# Mutating a minibinder against a TetR family regulator

The starting design was a 66-residue helical minibinder that lay against a TetR family transcriptional regulator from Hyphomicrobiales, mainly through its second and third helices.

Target: MRQIAKECGIQAGSLYYHFKSKDEIVAEVLELGIELIANAVKAELEQLGKDVGFSDRFHAAIRAHLNAFFLHRHYTATHIREFKQAPLGARTKNIKTRDAYEQLWADLFAQGVREGVVATDVDLRFARLLLLSSMNWALEWFKPKGQRSFDELGTTIVRIFLNGCSARTDE

Starting design: QLSSEEFSEIIEKLIEELKNSKDKNERLELRAEILAMILEYSDGGGNEEEVIEIAREVIKFDDDNQ

Co-folded model of the target and the binder:
């Protein structure tokens, strides 16, 4: 362990500054997890062409979000899920990353409104919160059987958010 | 549960991968994996001071050498 500090050229005293407790490590894992998810979603959206409409971008973003929680080692996704209630003081330094990720979804929903796919009388803040919280909680109950299971969950979420569960057909 | 020796071997390998990685997203993934493993080892009864020291080195190193 001390060999690692020497290889990095870091004095032992300066290392104490960042972490004084296990809770601070948990807060850092939560921040890194948000950043990993945000980067995965951004990369997936960038892979789509400029002219891809909201519905396909929405599906891609949901799939990327779900994949980031399930494809990376359990430590990242599991710790994020277990410690969502981390102390607010430990999380305040992560505001920039959280704001950027929330803005990414806000921009997506705004595109949906501009295209006429998302209704103008929907509270978009509630829509984003419901979507993100439901996807994040899926780790508690969803048992994937392979990559196809992620696609099926993502398709279901898209269907519910864009069309609901009603059997009616709107024209 | 990982032994102290098994834990040290895995962590050292991951830190070496982090040192050699130039991809920003890969570095993020490695940092998250290392810290998550440190937390799991600590929960299994590993030495908490040792765990905290390793976590400090991982994060400080990556932030300073962007």
């Amino acid at each position: 362990m001390r060999q690692i500090a020497k290889e990095c050229g870091i004095q032992a005293g300066s290392l104490y500054y960042h972490f004084k407790s296990k809770d601070e490590i948990v807060a850092e894992v939560l921040e890194l997890g948000i950043e990993l998810i945000a980067n995965a979603v951004k990369a997936e959206l960038e892979q789509l062409g400029k002219d891809v409409g909201f519905s396909d971008r929405f599906h891609a973003a949901i799939r990327a979000h779900l994949n980031a929680f399930f494809l990376h080692r359990h430590y990242t996704a599991t710790h994020i899920r277990e410690f969502k209630q981390a102390p607010l003081g430990a999380r305040t330094k992560n505001i920039k990353t959280r704001d950027a990720y929330e803005q990414l979804w806000a921009d997506l929903f705004a595109q949906g409104v501009r295209e006429g796919v998302v209704a103008t009388d929907v509270d978009l803040r509630f829509a984003r919160l419901l979507l993100l919280s439901s996807m994040n909680w899926a780790l508690e109950w969803f048992k994937p059987k392979g990559q196809r299971s992620f696609d099926e969950l993502g398709t279901t979420i898209v269907r519910i958010f864009l069309n609901g569960c009603s059997a009616r057909t709107d024209e | 549960q990982l032994s102290s020796e098994e834990f040290s071997e895995i962590i050292e390998k991951l830190i070496e991968e982090l040192k050699n990685s130039k991809d920003k997203n890969e570095r993020l993934e490695l940092r998250a994996e290392i810290l998550a493993m440190i937390l799991e080892y600590s929960d299994g009864g590993g030495n908490e001071e040792e765990v905290i020291e390793i976590a400090r080195e991982v994060i400080k190193f990556d932030d300073d050498n962007q």

Binder helix 2 covered a largely hydrophobic stretch of the target, including Ile25, Val29, Leu32, Leu36 and Tyr75. Helix 3 met the target loop around Phe19, and helix 1 touched the target's N-terminus.

All structures here are models, and every binding outcome is a prediction from them, not a measurement. Each design was compared with its parent, the best design up to that point.

## E29R

Binder Glu29 rested against target Leu36 and His72. With arginine there, predicted binding went up, and this design became the parent. Arg29 kept both contacts and gained a backbone hydrogen bond with target Tyr75. That may have outweighed binder Arg56 losing its hold on target Leu15 and Tyr16.

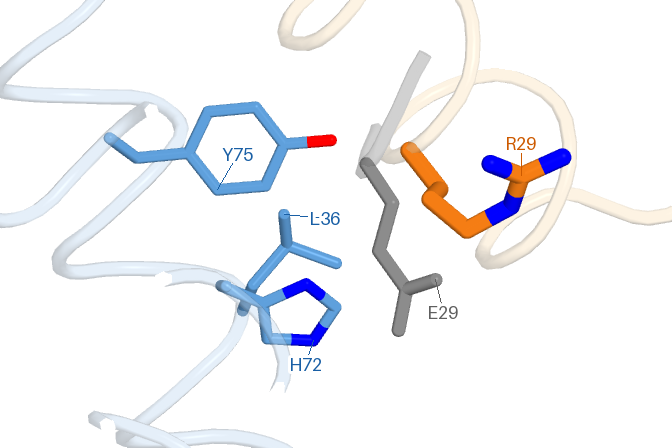
E29R near target Leu36, His72 and Tyr75, with the old side chain gray, the new one orange and target residues blue. Throughout, dashed lines are the polar contacts of just the one model drawn; a bond that most other predictions lack is treated as absent in the text.

## D63R

Binder Asp63 had no steady partner on the target. The D63R variant was expected to bind more weakly than the parent. Arg63 came close to target Lys93, and repulsion between the positive charges was the likely cost.

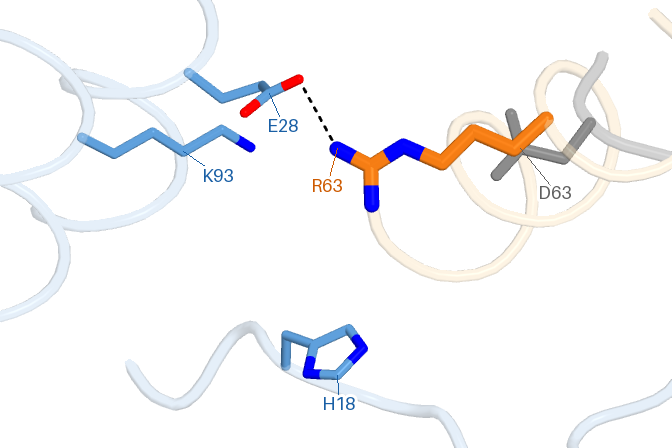
D63R with target His18, Glu28 and Lys93.

## L35K/V51I

Binder Leu35 nestled against target Ile25, Glu28 and Val29, while Val51 only grazed Ile25. The mutant was predicted to bind far less avidly, and it could not be placed reliably on the target. Burying lysine's charge in a greasy patch was the obvious suspect, though V51I was not tested separately.

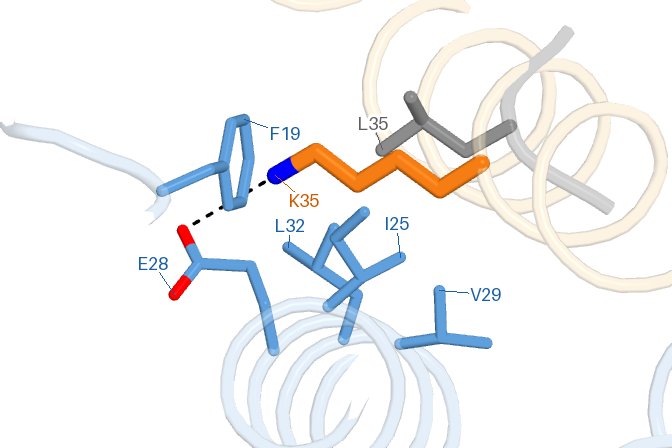
L35K with target Phe19, Ile25, Val29 and Leu32.

## A32Q

Binder Ala32 sat against target Leu32 and Tyr75. Computed binding stayed put, so the parent was kept. Gln32 reached target Val29 and Leu36 as well, hydrogen bonding to His72 and the Val29 backbone. The cost of stripping water from its amide may have cancelled those gains.

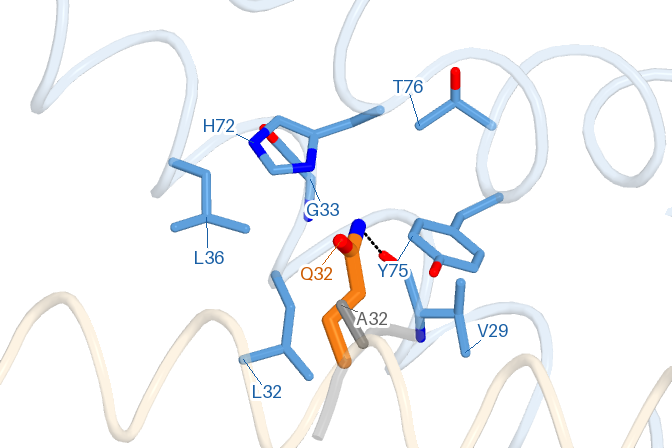
A32Q with target Val29, Leu32, His72 and Tyr75.

## I54Y/F61W

Binder Ile54 brushed target Met1 and Ile4, and Phe61 brushed Cys8. Binding was predicted to be on par with the parent. Tyr54 lay against target Met1, Ile4 and Ala5, while Trp61 found no lasting contact. Larger aromatics apparently offered little net benefit at this edge.

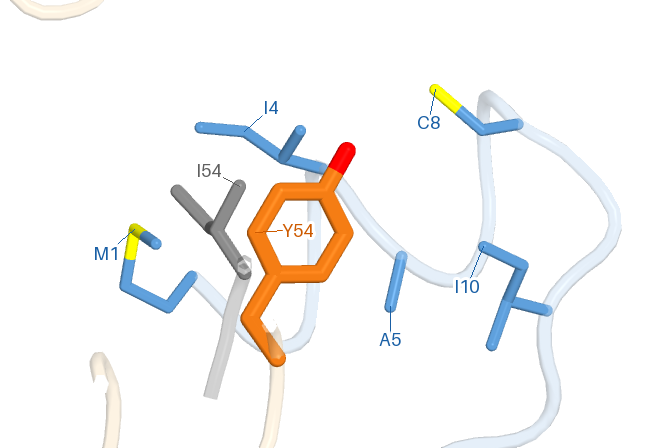
I54Y with target Met1, Ile4 and Ala5.

## L28A/E50M

Binder Leu28 leaned on target Leu32, Glu35 and Leu36, and Glu50 on Met1. This mutant was expected to bind much less tightly, and its model settled on no dependable arrangement. Trimming leucine to alanine probably removed important hydrophobic surface, although E50M may have contributed.

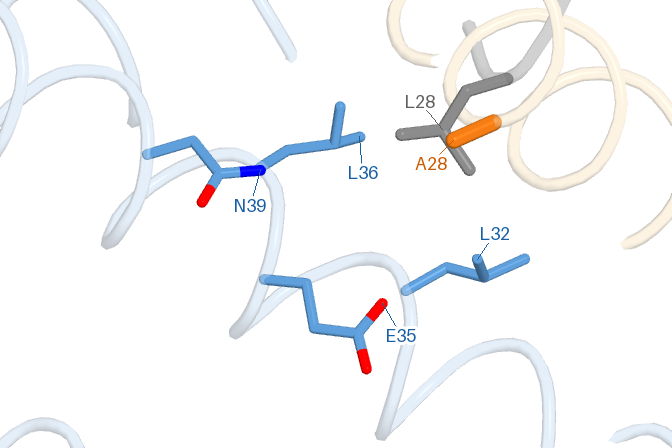
L28A with target Leu32, Glu35 and Leu36.

## A32G/E33Q

Binder Ala32 touched target Leu32 and Tyr75, and Glu33 also met Tyr75. Predicted binding went down. Gly32 hardly reached either partner, and Gln33 had no steady contact. Loosening around target Tyr75 could explain this, as could glycine's tendency to destabilize helices.

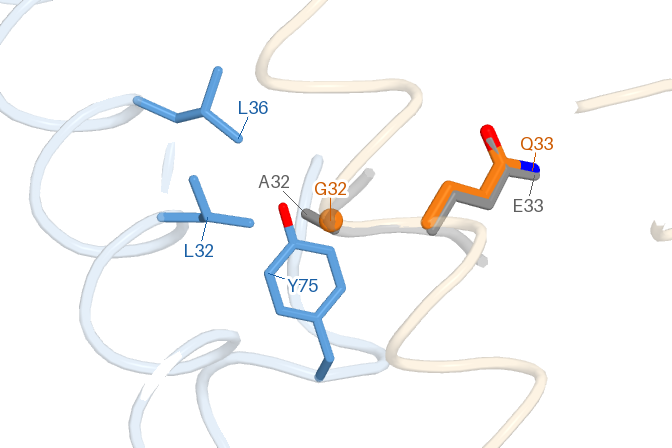
A32G/E33Q with target Leu32, Leu36 and Tyr75.

## E12S

Glu12, on binder helix 1, lay against target Ile4. The variant was expected to match the parent, and was not carried forward. Ser12 only skimmed target Glu7 and Cys8, while binder Ser8 picked up Ile4, suggesting that the glutamate was dispensable.

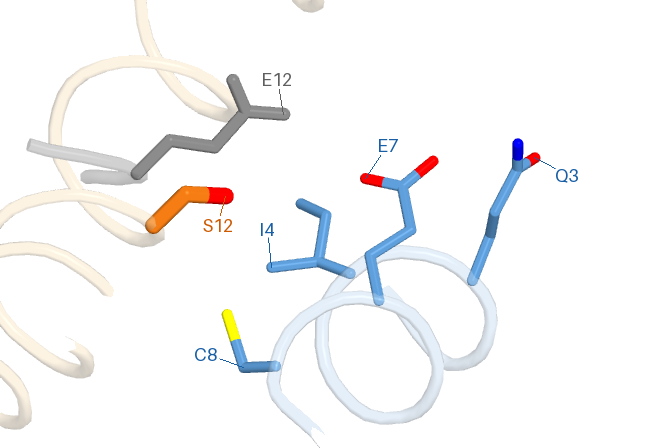
E12S with target Ile4, Glu7 and Cys8.

## E33N/E48S

Binder Glu33 contacted target Tyr75, and Glu48 lightly touched Lys22. The mutant was predicted to bind less avidly. Its placement was too uncertain for contacts to explain why, though both mutations removed negative charge, and asparagine suits helices poorly.

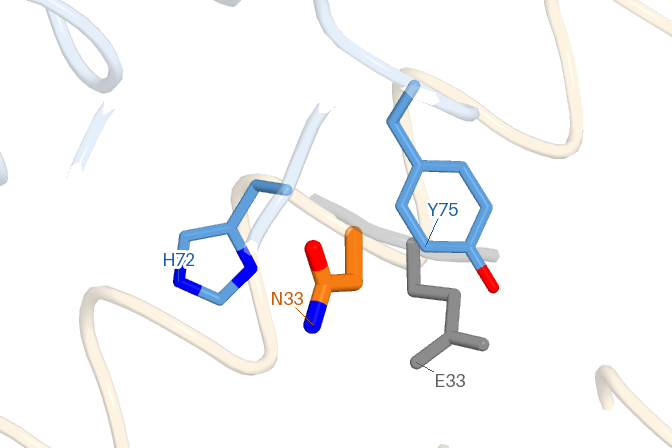
E33N with target His72 and Tyr75.

## L28M/D63S

Binder Leu28 covered target Leu32, Glu35 and Leu36, while Asp63 was unpartnered. Modelled binding held level, and the parent stayed. Met28 made the same contacts and Ser63 made no steady ones, so position 28 seemed to accept another sizeable hydrophobic residue.

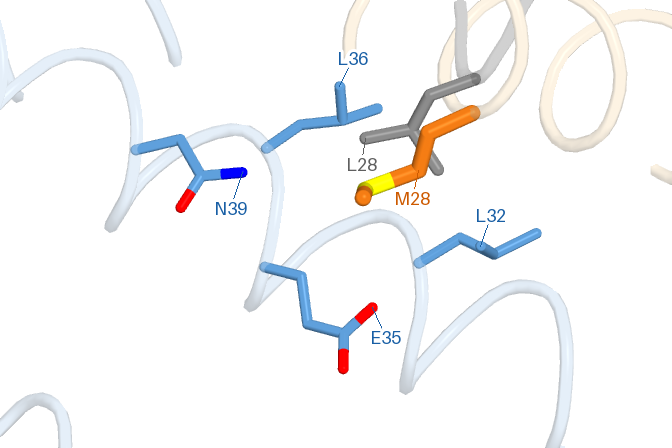
L28M with target Leu32, Glu35 and Leu36.

## D43R/K60T

Binder Asp43 formed a salt bridge with target Lys22, and Lys60 touched Gln11. The variant was predicted to show weaker binding. Arg43 lost the bridge, binder Leu39 also let go of Lys22, and Thr60 moved to target Leu15. The charge reversal was the likelier cause, but it was not isolated.

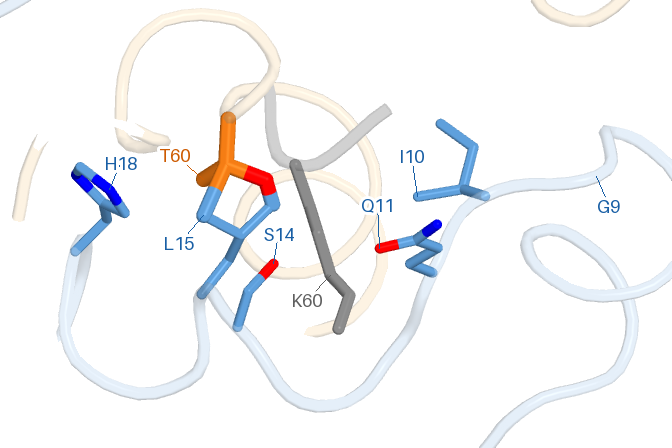
K60T with target Gln11, Ser14 and Leu15.

## L28I/R56N

Binder Leu28 sat on target Leu32, Glu35 and Leu36, while Arg56 touched Phe19 and hydrogen bonded to its backbone. The mutant was expected to bind far more avidly, and it became the parent.

Ile28 kept the same partners. Asn56 fitted against target Tyr17, His18 and Phe19, bonding to the backbones of the latter two, and binder Asp63 gained a hydrogen bond to target Tyr16. A short amide can pair with exposed loop backbone while giving up less flexibility than arginine. That plausibly helped, although neither mutation was tested alone.

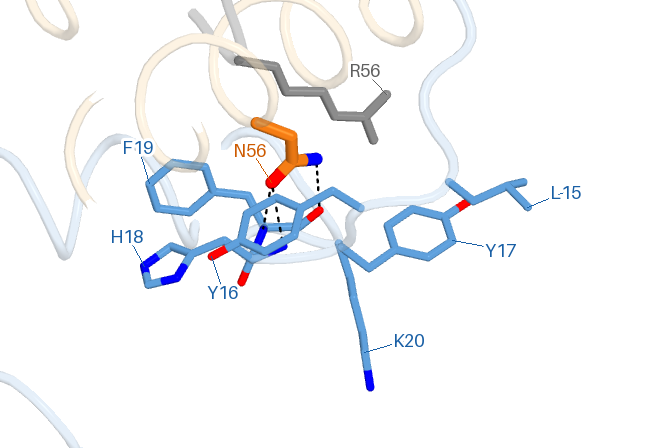
R56N with target Tyr16, Tyr17, His18 and Phe19.

## A32F/E50L

Binder Ala32 faced target Leu32 and Tyr75, and Glu50 just reached Met1. Computed binding fell. Phe32 spread across target Val29, Gly33, His72 and Thr76, among others, and Leu50 met Met1 and Arg2. However, binder Ile28 lost target Leu32 and binder Leu35 lost Val29, so the rigid ring may have displaced its neighbours.

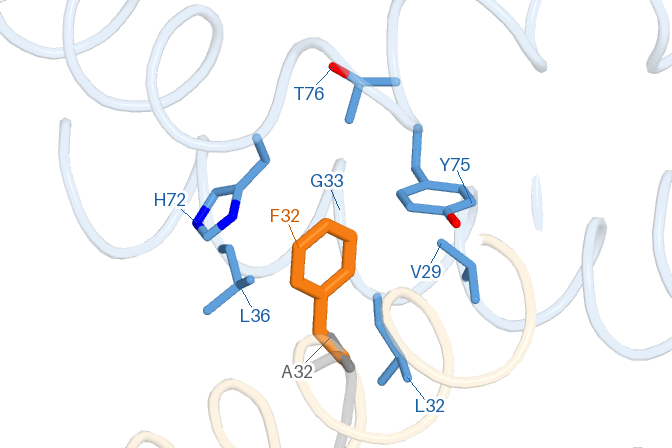
A32F with target Val29, Leu32, His72 and Thr76.

## A36M/S42A

Binder Ala36 touched target Tyr75, and Ser42 grazed Lys22. The variant was predicted to bind more strongly and took over as parent. Met36 extended to target Val29 and Thr78, while Ala42 had no steady contact. Binder Arg29 now lay against Tyr75, and Glu33 hydrogen bonded to it. Methionine probably filled spare room, though alanine may also have steadied the helix.

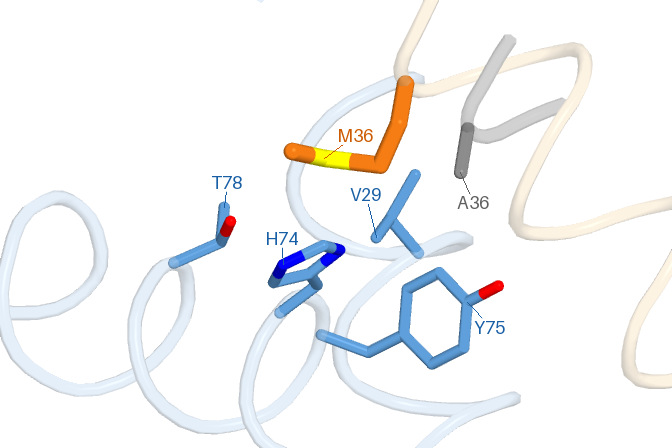
A36M with target Val29, Tyr75 and Thr78.

## L35E/A55M

Binder Leu35 contacted target Phe19, Ile25, Glu28 and Val29, and Ala55 shared Phe19 and Ile25. This mutant was expected to bind far less well. Glu35 gave up the hydrophobic contacts and sat near the like-charged target Glu28. Met55 kept its partners, but binder Asn56 lost much of its grip on the loop. Repulsion and crowding could both have mattered.

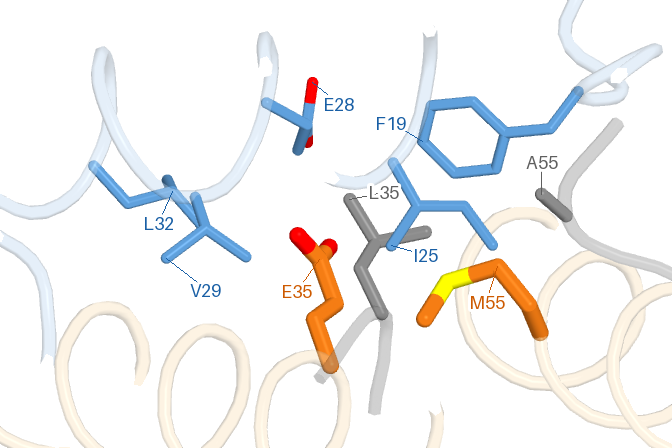
L35E/A55M with target Phe19, Ile25, Glu28 and Val29.

## A32M/L35M

Binder Ala32 met target Leu32 and Tyr75, while Leu35 spanned Phe19, Ile25, Glu28 and Val29. Predicted binding dropped. Met32 added target Val29, but Met35 held only Phe19 and Ile25, and binder Arg29 slipped off Tyr75. Hydrophobicity alone apparently could not replace the parent's fit.

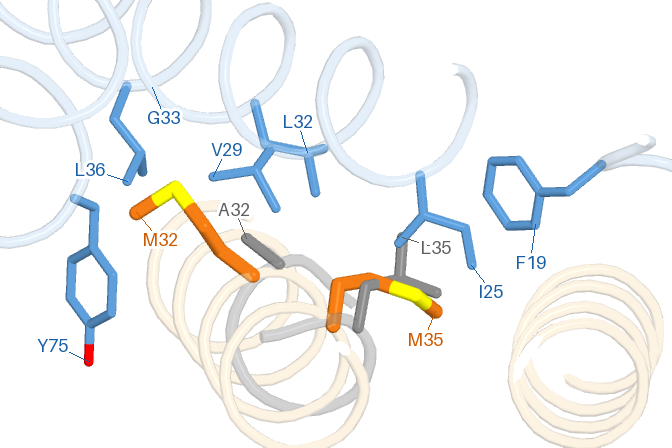
A32M/L35M with target Phe19, Ile25, Val29 and Tyr75.

## L35I/I52V

Binder Leu35 filled the patch around target Ile25 and Val29, and Ile52 lay on Phe19 and Ser21. The variant was predicted to show much weaker binding. Val52 kept its partners, whereas Ile35 lost Phe19 and only skimmed the rest. Branching close to the backbone may have spoiled the fit at 35, though I52V could share the blame.

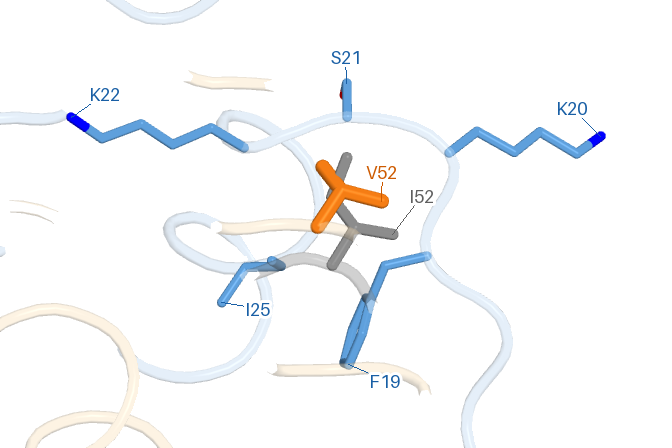
I52V with target Phe19, Ser21 and Ile25.

## R29L/I54N

Binder Arg29 rested on target Leu36, His72 and Tyr75, and Ile54 on Met1. The mutant was expected to bind far less avidly. Leu29 lost His72, while Asn54 touched target Ile4 and hydrogen bonded to the Met1 backbone. Losing arginine's reach or weakening binder helix 3 may have hurt, but the contacts did not clearly explain so large a drop.

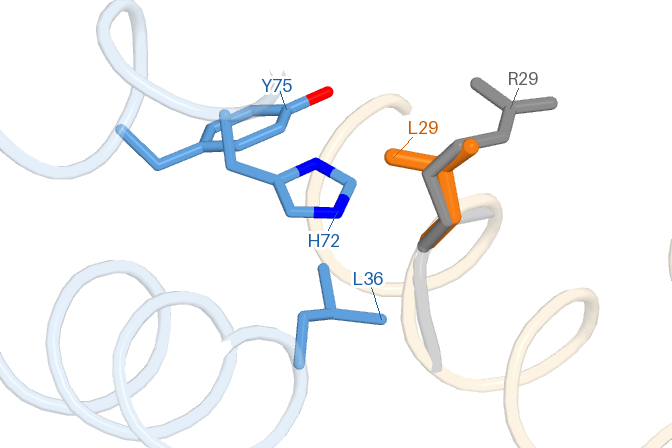
R29L with target Leu36, His72 and Tyr75.

## The final design

The best design overall carried L28I/E29R/A36M/S42A/R56N. It was predicted to bind far better than the start, with a confidently modelled interface.

Final sequence: QLSSEEFSEIIEKLIEELKNSKDKNERIRLRAEILMMILEYADGGGNEEEVIEIANEVIKFDDDNQ

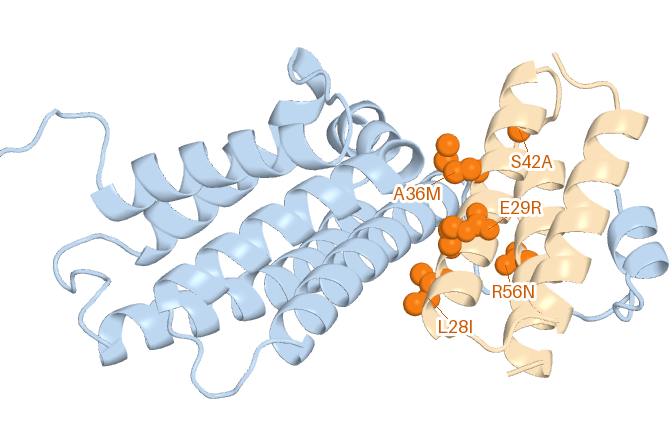
The final complex, with the target pale blue, the binder pale orange and side chains that differ from the start as orange spheres.

## What this target wants from a binder

The predictions favored a hydrophobic face on binder helix 2: leucine at 35 against target Phe19, Ile25 and Val29, isoleucine or a similar residue at 28 against Leu32 and Leu36, and methionine at 36 beside Tyr75. Alanine sufficed at 32, where glutamine was also tolerated.

Around that face, they favored binder Arg29 and Glu33 at target Tyr75, Asp43 opposite Lys22, and Asn56 against the backbone of His18 and Phe19.

They disfavored positive charge at binder position 63, along with designs that replaced Leu35, shrank 28 to alanine, reversed the charge at 43, or put glycine or a bulky hydrophobic residue at 32. Most of these lessons came from paired mutations, so the assignments to single positions remain inferences.